The binder covers a surface where helices of the target meet a loop, offering nonpolar side chains, exposed backbone and several charged groups. The target is an ABC-type transport auxiliary lipoprotein component domain-containing protein from Alcaligenaceae, and the sequence may represent one domain of it.

Target sequence: MGNAPFGVQISSPQIPESVDRPQLMVRNPAEPQVMYALNAARWAGSLSDEIGQSLSFYLAARLGALNVQNLPVVSGVLPVWAVQVNVQQFDLMPGNSATLDVVWTLKPPSGTRASWICQTRVSVPVMQKDAASVVNGQQQAIRLLANEMAQKINPGVVAADKMVQASVQTRACRQS

Starting minibinder, 74 residues: MSDDDDLEEIDVDVDPDATEDEIFALAVRRARASPSPAHRRLFYTDRGSYLVVSPRDDEGAPGLRTVIPHDRRR

The predicted pose of the binder on its target:
């Protein structure tokens, strides 16, 4: 553990326009196609930034890599795995679940290894109906997504996380 | 991390003309600047109480932070 000879950097995640707002957007499980804004609950920073910072932390920790998320890093100083994140679904269903569905890419620091494009869906059950509980469900989903990414970079990374009863499905992984 | 509740309570004076957005921004700034390791910060103002919640994460990740109105009063 510790000192991988590379950094990781996640480009600013793209998120669905429907959740790219200061207010938390929630769905009622009984009418899942309908989304409501919580009038009084807000993200402290932009949702994209919060996701990116959290994901880069977990990914770097799993790999023992330098987290260079907020640096204008140029290759040639430190090899950097570049990560692109396109969020397809970011649902908060209080009293039911938090769901995160992401298309993501990994680009190695050089042409010595393959690039990857994968899709991961994480669903975390959330039985409490308050906003903080369902947001913590998404935090756990981001943690689990980072495990999937880390395993593609280093298959020796231990991915078992028994703290959360969650559904994790990674599929459509392709090399280029 | 402590075994006890990790709640910090903060009294904050807000401009009587402040908008709700300005009060939220102030609460976020104070939560970020606080040296306390607490994951929940409850701000008491003349305009109401507000809870800034950081996720409880045993790895210490920066997380999805929210600002939520709170019913509790001093």
């Amino acid at each position: 553990m510790g000192n991988a000879p590379f950094g990781v950097q996640i480009s600013s995640p793209q998120i669905p326009e429907s959740v790219d707002r200061p207010q938390l957007m929630v769905r009622n499980p009984a009418e899942p196609q309908v989304m409501y804004a919580l009038n009084a609950a807000r993200w402290a920073g932009s949702l994209s930034d919060e996701i990116g910072q959290s994901l880069s932390f977990y990914l770097a920790a799993r790999l023992g890599a330098l987290n260079v998320q907020n640096l204008p890093v140029v290759s040639g100083v430190l090899p950097v795995w570049a990560v692109q994140v396109n969020v397809q679904q970011f649902d908060l269903m209080p009293g039911n679940s938090a769901t995160l569905d992401v298309v993501w890419t990994l680009k190695p620091p050089s042409g010595t290894r393959a690039s990857w494009i994968c899709q991961t869906r994480v669903s975390v059950p959330v039985m409490q109906k308050d906003a903080a509980s369902v947001v913590n469900g998404q935090q756990q989903a981001i943690r689990l997504l980072a495990n999937e990414m880390a395993q593609k970079i280093n298959p020796g990374v231990v991915a078992a996380d028994k703290m959360v009863q969650a559904s994790v499905q990674t599929r459509a992984c392709r090399q280029s | 991390m402590s075994d006890d509740d990790d709640l910090e309570e903060i009294d904050v004076d807000v401009d009587p003309d402040a908008t709700e957005d300005e009060i939220f921004a102030l609460a976020v700034r104070r939560a970020r600047a606080s040296p306390s390791p607490a994951h929940r910060r409850l701000f008491y103002t003349d305009r109401g109480s507000y809870l800034v919640v950081s996720p409880r994460d045993d790895e210490g990740a920066p997380g999805l932070r929210t600002v939520i109105p709170h019913d509790r009063r001093r």

All structures and binding effects here are computed, not measured, and may be mistaken. Each variant is made from the baseline, the best design so far, and compared with it.

## V53I+V67D

The V53I+V67D replacements are predicted to reduce affinity greatly. Binder V53 only grazes target A132, while V67, in the binder's fourth strand, pairs its backbone with target R42. The variant has no reliable bound model, so the two effects cannot be separated. The starting design remains the baseline.

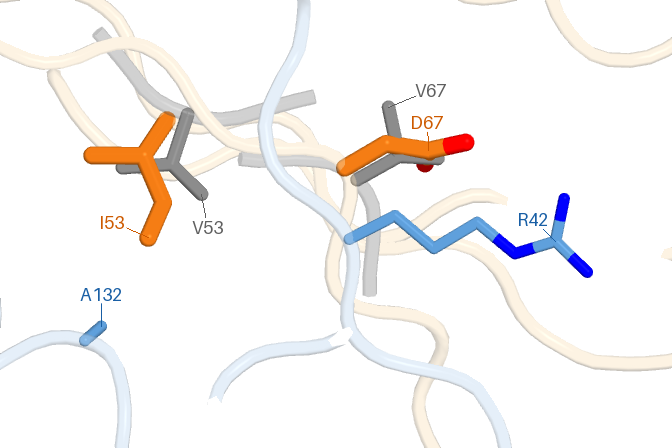
V53I+V67D near target R42 and A132, with old side chains gray, new ones orange and target residues blue. These views use one predicted model apiece and draw its polar contacts as dashes; the text goes by what most predictions agree on, which may be fewer bonds.

## D58R

With D58R, predicted binding about matches the baseline. This binder loop position trades a salt bridge with target R143 for a like charge beside it, which suggests that the bridge contributes little. D58 stays.

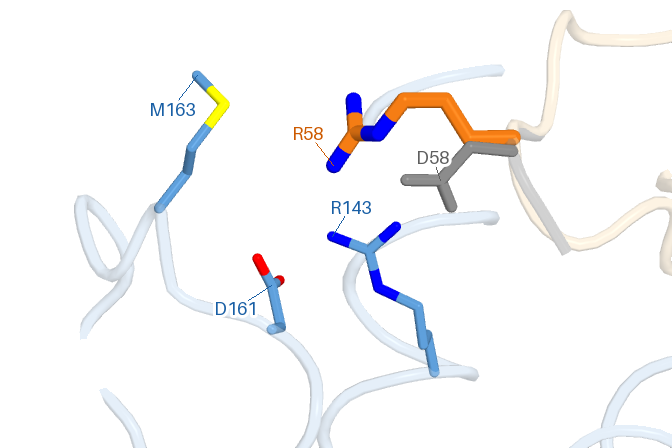
D58R near target R143, D161 and M163.

## D57K

For D57K, the computed outcome is strongly negative. Binder loop residue D57 lies against target Y58, hydrogen-bonds to it and pairs with target R143. Lysine yields no dependable pose and is dropped. Since the neighboring charge reversal is tolerated, aspartate's particular fit against Y58 may matter more than charge alone.

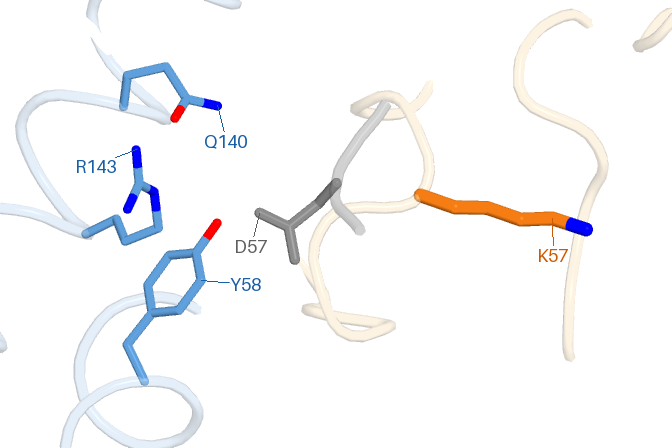
D57K near target Y58, Q140 and R143.

## D46P+T66F

The binder bearing D46P+T66F is predicted to outperform the baseline. Loop position 46 has no lasting target contact in either form. In the fourth strand, T66 touches target L24 and W43, and phenylalanine also reaches A131, A132 and V135. Fuller coverage of this nonpolar patch plausibly explains the gain, though proline may contribute. Both replacements are carried forward.

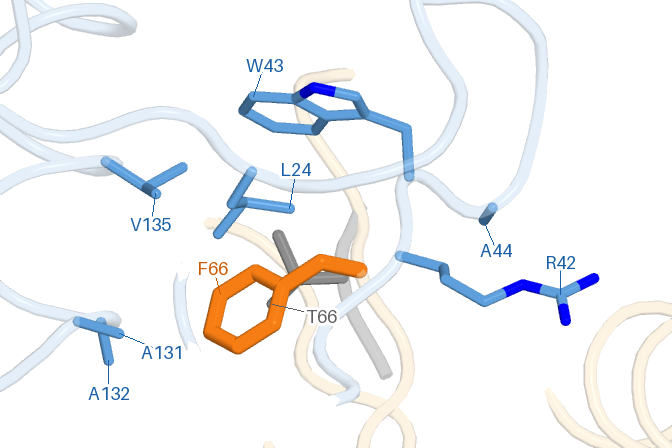
T66F among target L24, W43, A131, A132 and V135.

## R65A+F66L

Modelling estimates that R65A+F66L leaves binding about unchanged. A65 keeps the backbone pairing with target A44 but loses arginine's salt bridge and backbone hydrogen bond to target E50. L66 touches the same patch as phenylalanine, suggesting that a ring is not essential. The baseline stands.

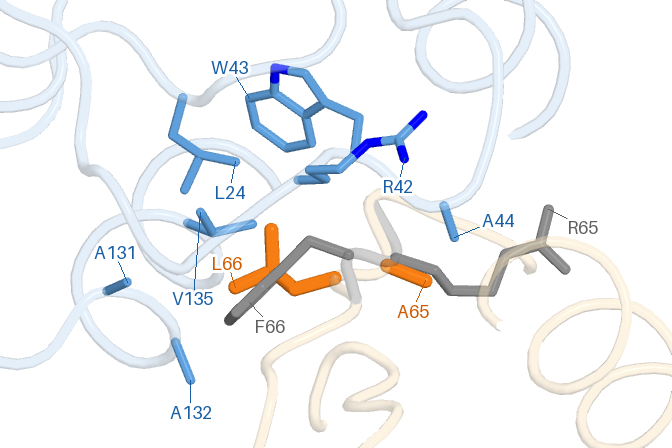
R65A+F66L near target L24, W43, A44 and V135.

## D57V+G63N

The D57V+G63N pair sharply lowers predicted affinity and is discarded. No credible complex emerges. Valine cannot supply the side-chain hydrogen bond to target Y58, and asparagine may crowd the spot where binder G63 skims target E50, S54 and Q139. Either could be responsible.

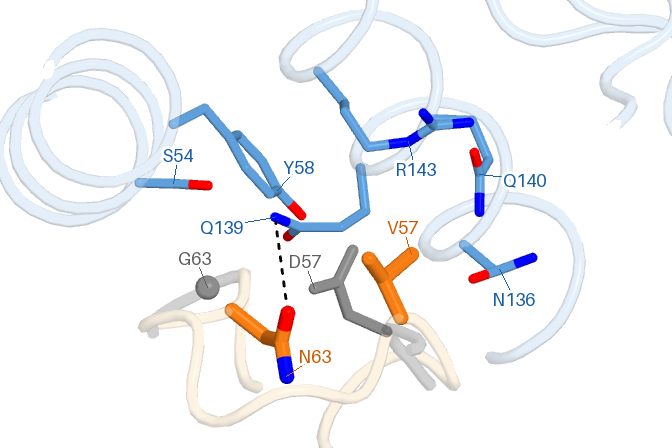
D57V+G63N near target S54, Y58, Q139 and R143.

## G60R+A61G

With G60R+A61G, predicted binding falls far below the baseline, which is retained. In the binder loop, G60 brushes target F57 and A61 rests on target F57 and Y58. The variant cannot be placed reliably; losing alanine's methyl group, or shifting the flexible glycine, may unsettle the loop.

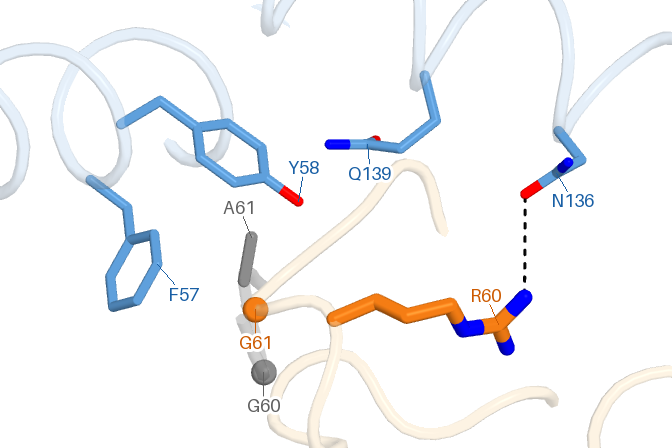
G60R+A61G near target F57 and Y58.

## F24V

For F24V, the computed outcome is positive for binding, and this variant becomes the baseline. F24, in the binder's first helix, leans on target R42, whereas valine makes no persistent contact. Binder R65 also loses its salt bridge with target E50. These losses do not explain the gain.

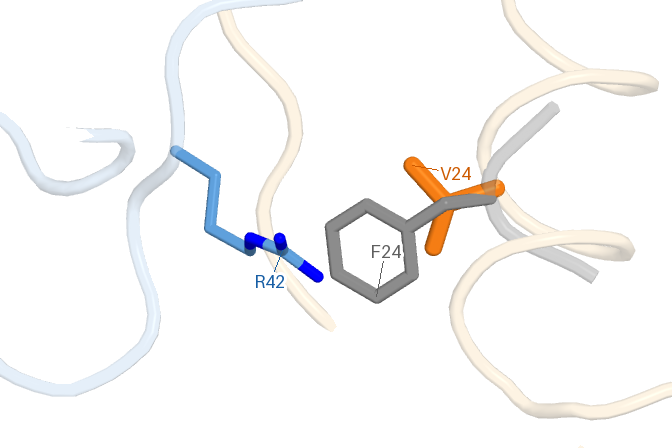
F24V near target R42.

## I68E+P69Y

The binder bearing I68E+P69Y is expected to perform like the baseline. In the fourth strand, glutamate rests on target A41 as isoleucine does, while tyrosine exchanges proline's packing on target A40 for a backbone hydrogen bond. A salt bridge between binder R32 and target E50 disappears. The changes may offset one another, and neither replacement is kept.

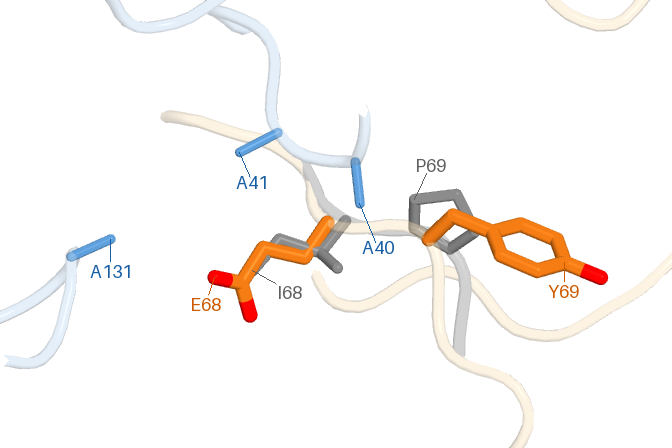
I68E+P69Y near target A40, A41 and A131.

## G60N+F66M

Modelling estimates that G60N+F66M diminishes binding, so the baseline holds. Binder position 60 still only brushes target F57. Methionine covers most of the nonpolar patch but misses target W43, and binder R32 again loses its bridge to target E50. The cost could lie in this thinner interface or in giving up a flexible glycine.

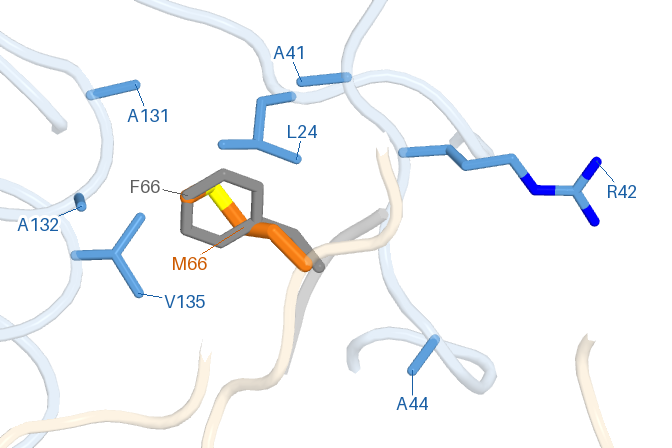
F66M among target L24, A131, A132 and V135.

## D57E+V67L

The D57E+V67L replacements are predicted to weaken affinity severely, and neither is adopted. Glutamate keeps the charge at binder position 57 but lengthens its reach, while leucine enlarges a strand residue that rests on target A44. No trustworthy pose results, suggesting that at least one site is sensitive to shape.

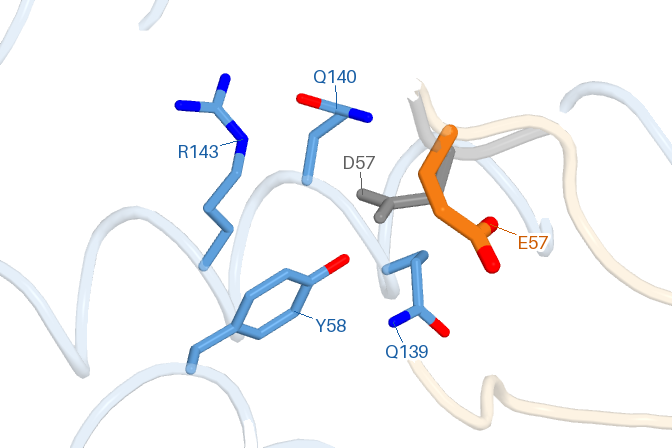
D57E near target Y58, Q139, Q140 and R143.

## D21Q+D57M

With D21Q+D57M, predicted binding trails the baseline widely. Glutamine in the binder's first helix forfeits a salt bridge with target R42. Methionine leaves target Y58 and R143 for Q139, and binder D58 and E59 lose bridges to target R143 and R62, respectively. The disruption appears to spread along the acidic loop, though both replacements may contribute. Both are dropped.

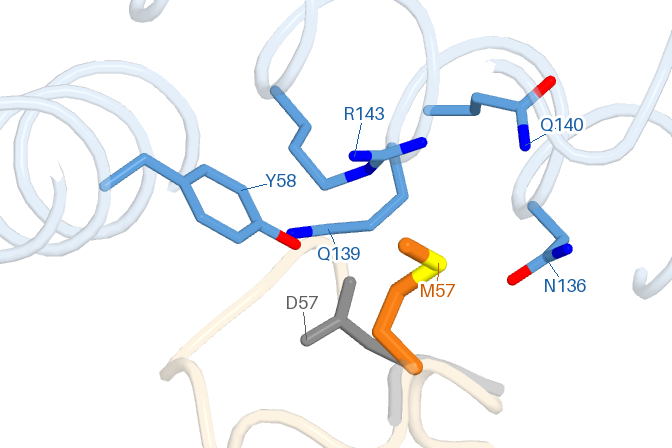
D57M near target Y58, Q139 and R143.

## D57L+F66Q

For D57L+F66Q, the computed outcome is strongly negative, with no reliable bound arrangement. Leucine removes the carboxylate facing target Y58, and glutamine brings a polar amide to the nonpolar patch around target W43. Either mismatch could account for the result. The baseline is unchanged.

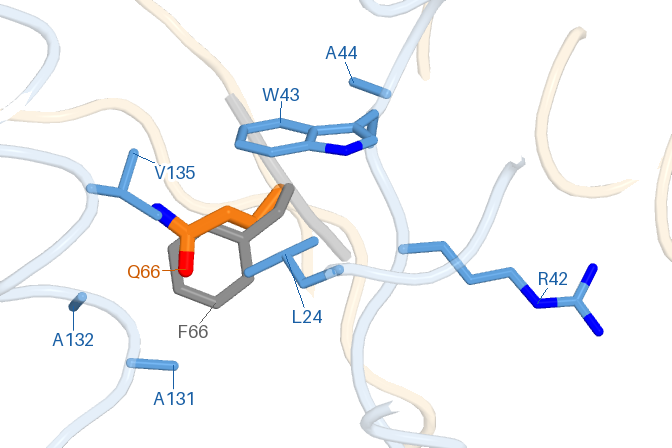
F66Q among target L24, W43, A132 and V135.

## G63A+H70V

The binder bearing G63A+H70V is predicted to surpass the baseline, and both replacements are carried forward. Where glycine only skims the surface, alanine settles against target E50 and S54, with backbone hydrogen bonds to S54 and Q139. Binder E59 gains contact with target F57, and binder L64 with target W43, although target R143 loses its bridge to D57 and its packing with E59. Position 70 makes no stable contact either way, so a better-seated loop is the likelier, though unproven, cause.

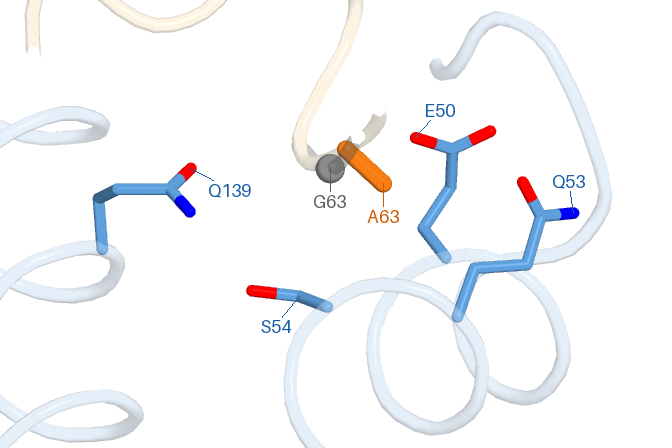
G63A near target E50, Q53, S54 and Q139.

## D57Y+A63S

Modelling estimates that D57Y+A63S greatly diminishes binding. Tyrosine lies on target Q140 and R143 instead of Y58, and serine loses alanine's packing and backbone hydrogen bonds. Binder E59 also lets go of target F57, Y58 and R62. New contacts by binder P55, P62 and L64 apparently cannot compensate, and the baseline stays.

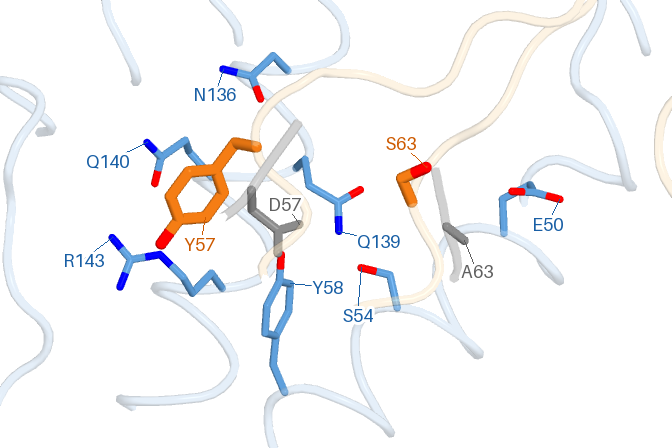
D57Y+A63S near target E50, S54, Y58, Q140 and R143.

## A63P+F66Y

The A63P+F66Y pair reduces predicted affinity steeply and is set aside. No dependable complex is available to show why. Proline removes a backbone hydrogen-bond donor and constrains the loop beside target S54, while tyrosine adds a hydroxyl at the nonpolar patch; either might interfere.

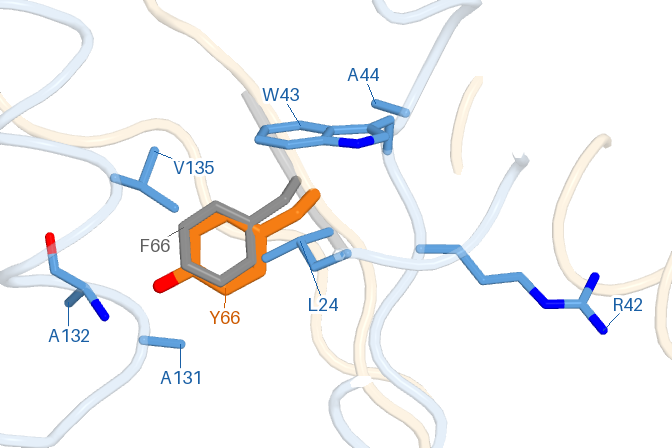
F66Y among target L24, W43, A131 and V135.

## E59D

With E59D, the binder is predicted to underperform the baseline. Glutamate lies across target F57 and Y58 and bridges to both R62 and R143. Aspartate, one methylene shorter, keeps only the R143 bridge, and binder A63 loses its hold on target E50 and S54. Charge is unchanged, so reach seems to matter. E59 stays.

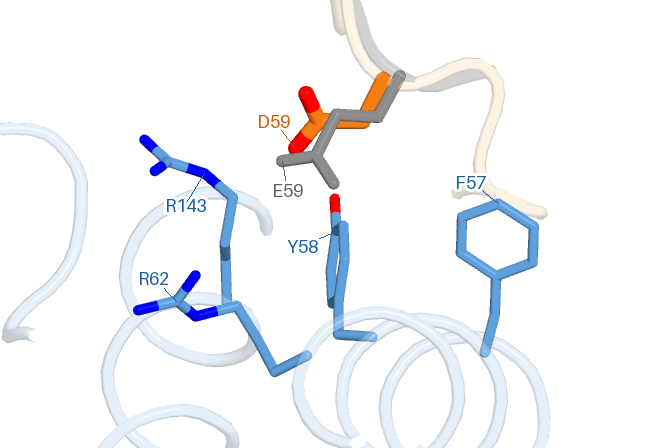
E59D near target F57, Y58, R62 and R143.

## R56P+A63G

For R56P+A63G, the computed outcome is negative for binding, and neither replacement is kept. Binder position 56 only grazes target N136 in both forms. Returning to glycine gives up the packing on target E50 and S54 and the backbone hydrogen bonds to S54 and Q139. This supports a role for alanine, although proline could also strain the loop.

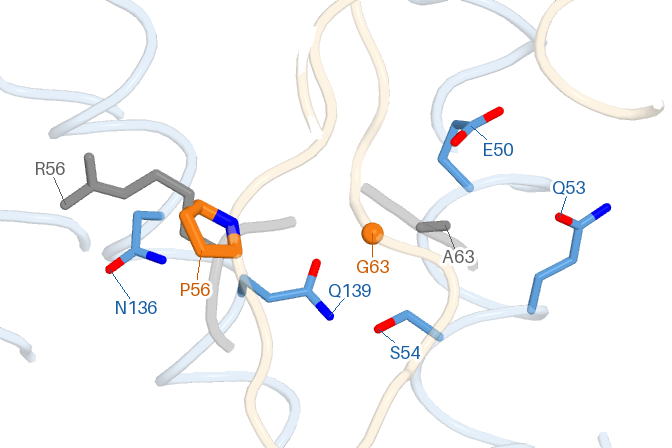
R56P+A63G near target E50, S54, N136 and Q139.

## What the target favors

The best design carries F24V+D46P+G63A+T66F+H70V. Its interface is modelled with confidence, and it is predicted to bind far better than the start.

Final sequence: MSDDDDLEEIDVDVDPDATEDEIVALAVRRARASPSPAHRRLFYTPRGSYLVVSPRDDEGAPALRFVIPVDRRR

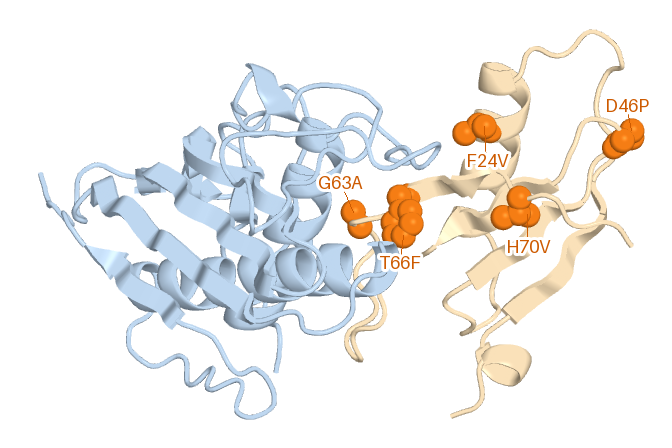
The final complex, with the target pale blue, the binder pale orange and side chains that differ from the start as orange spheres.

The predictions favor a closely fitted binder loop followed by a strand. In the loop, they prefer aspartate at 57 against target Y58, glutamate at 59 to reach target R62 and R143, and alanine at 63 beside target S54. Binder L64, never varied, sits among target W43, I51, V135 and I142.

The backbones of binder R65 and V67 pair with target A44 and R42. Between them, position 66 appears to suit a bulky nonpolar side chain that spans target L24, W43 and V135, such as phenylalanine or perhaps leucine. Valine is favored over phenylalanine at binder position 24, for reasons the contacts leave open, while positions 58, 65, 68 and 69 tolerate the side chains tried.

The predictions argue most directly against replacing binder D57 or shortening E59. On the weaker evidence of paired replacements, they also discourage altering binder G60, A61 or V67, going larger than alanine at 63, and placing polar groups at 66.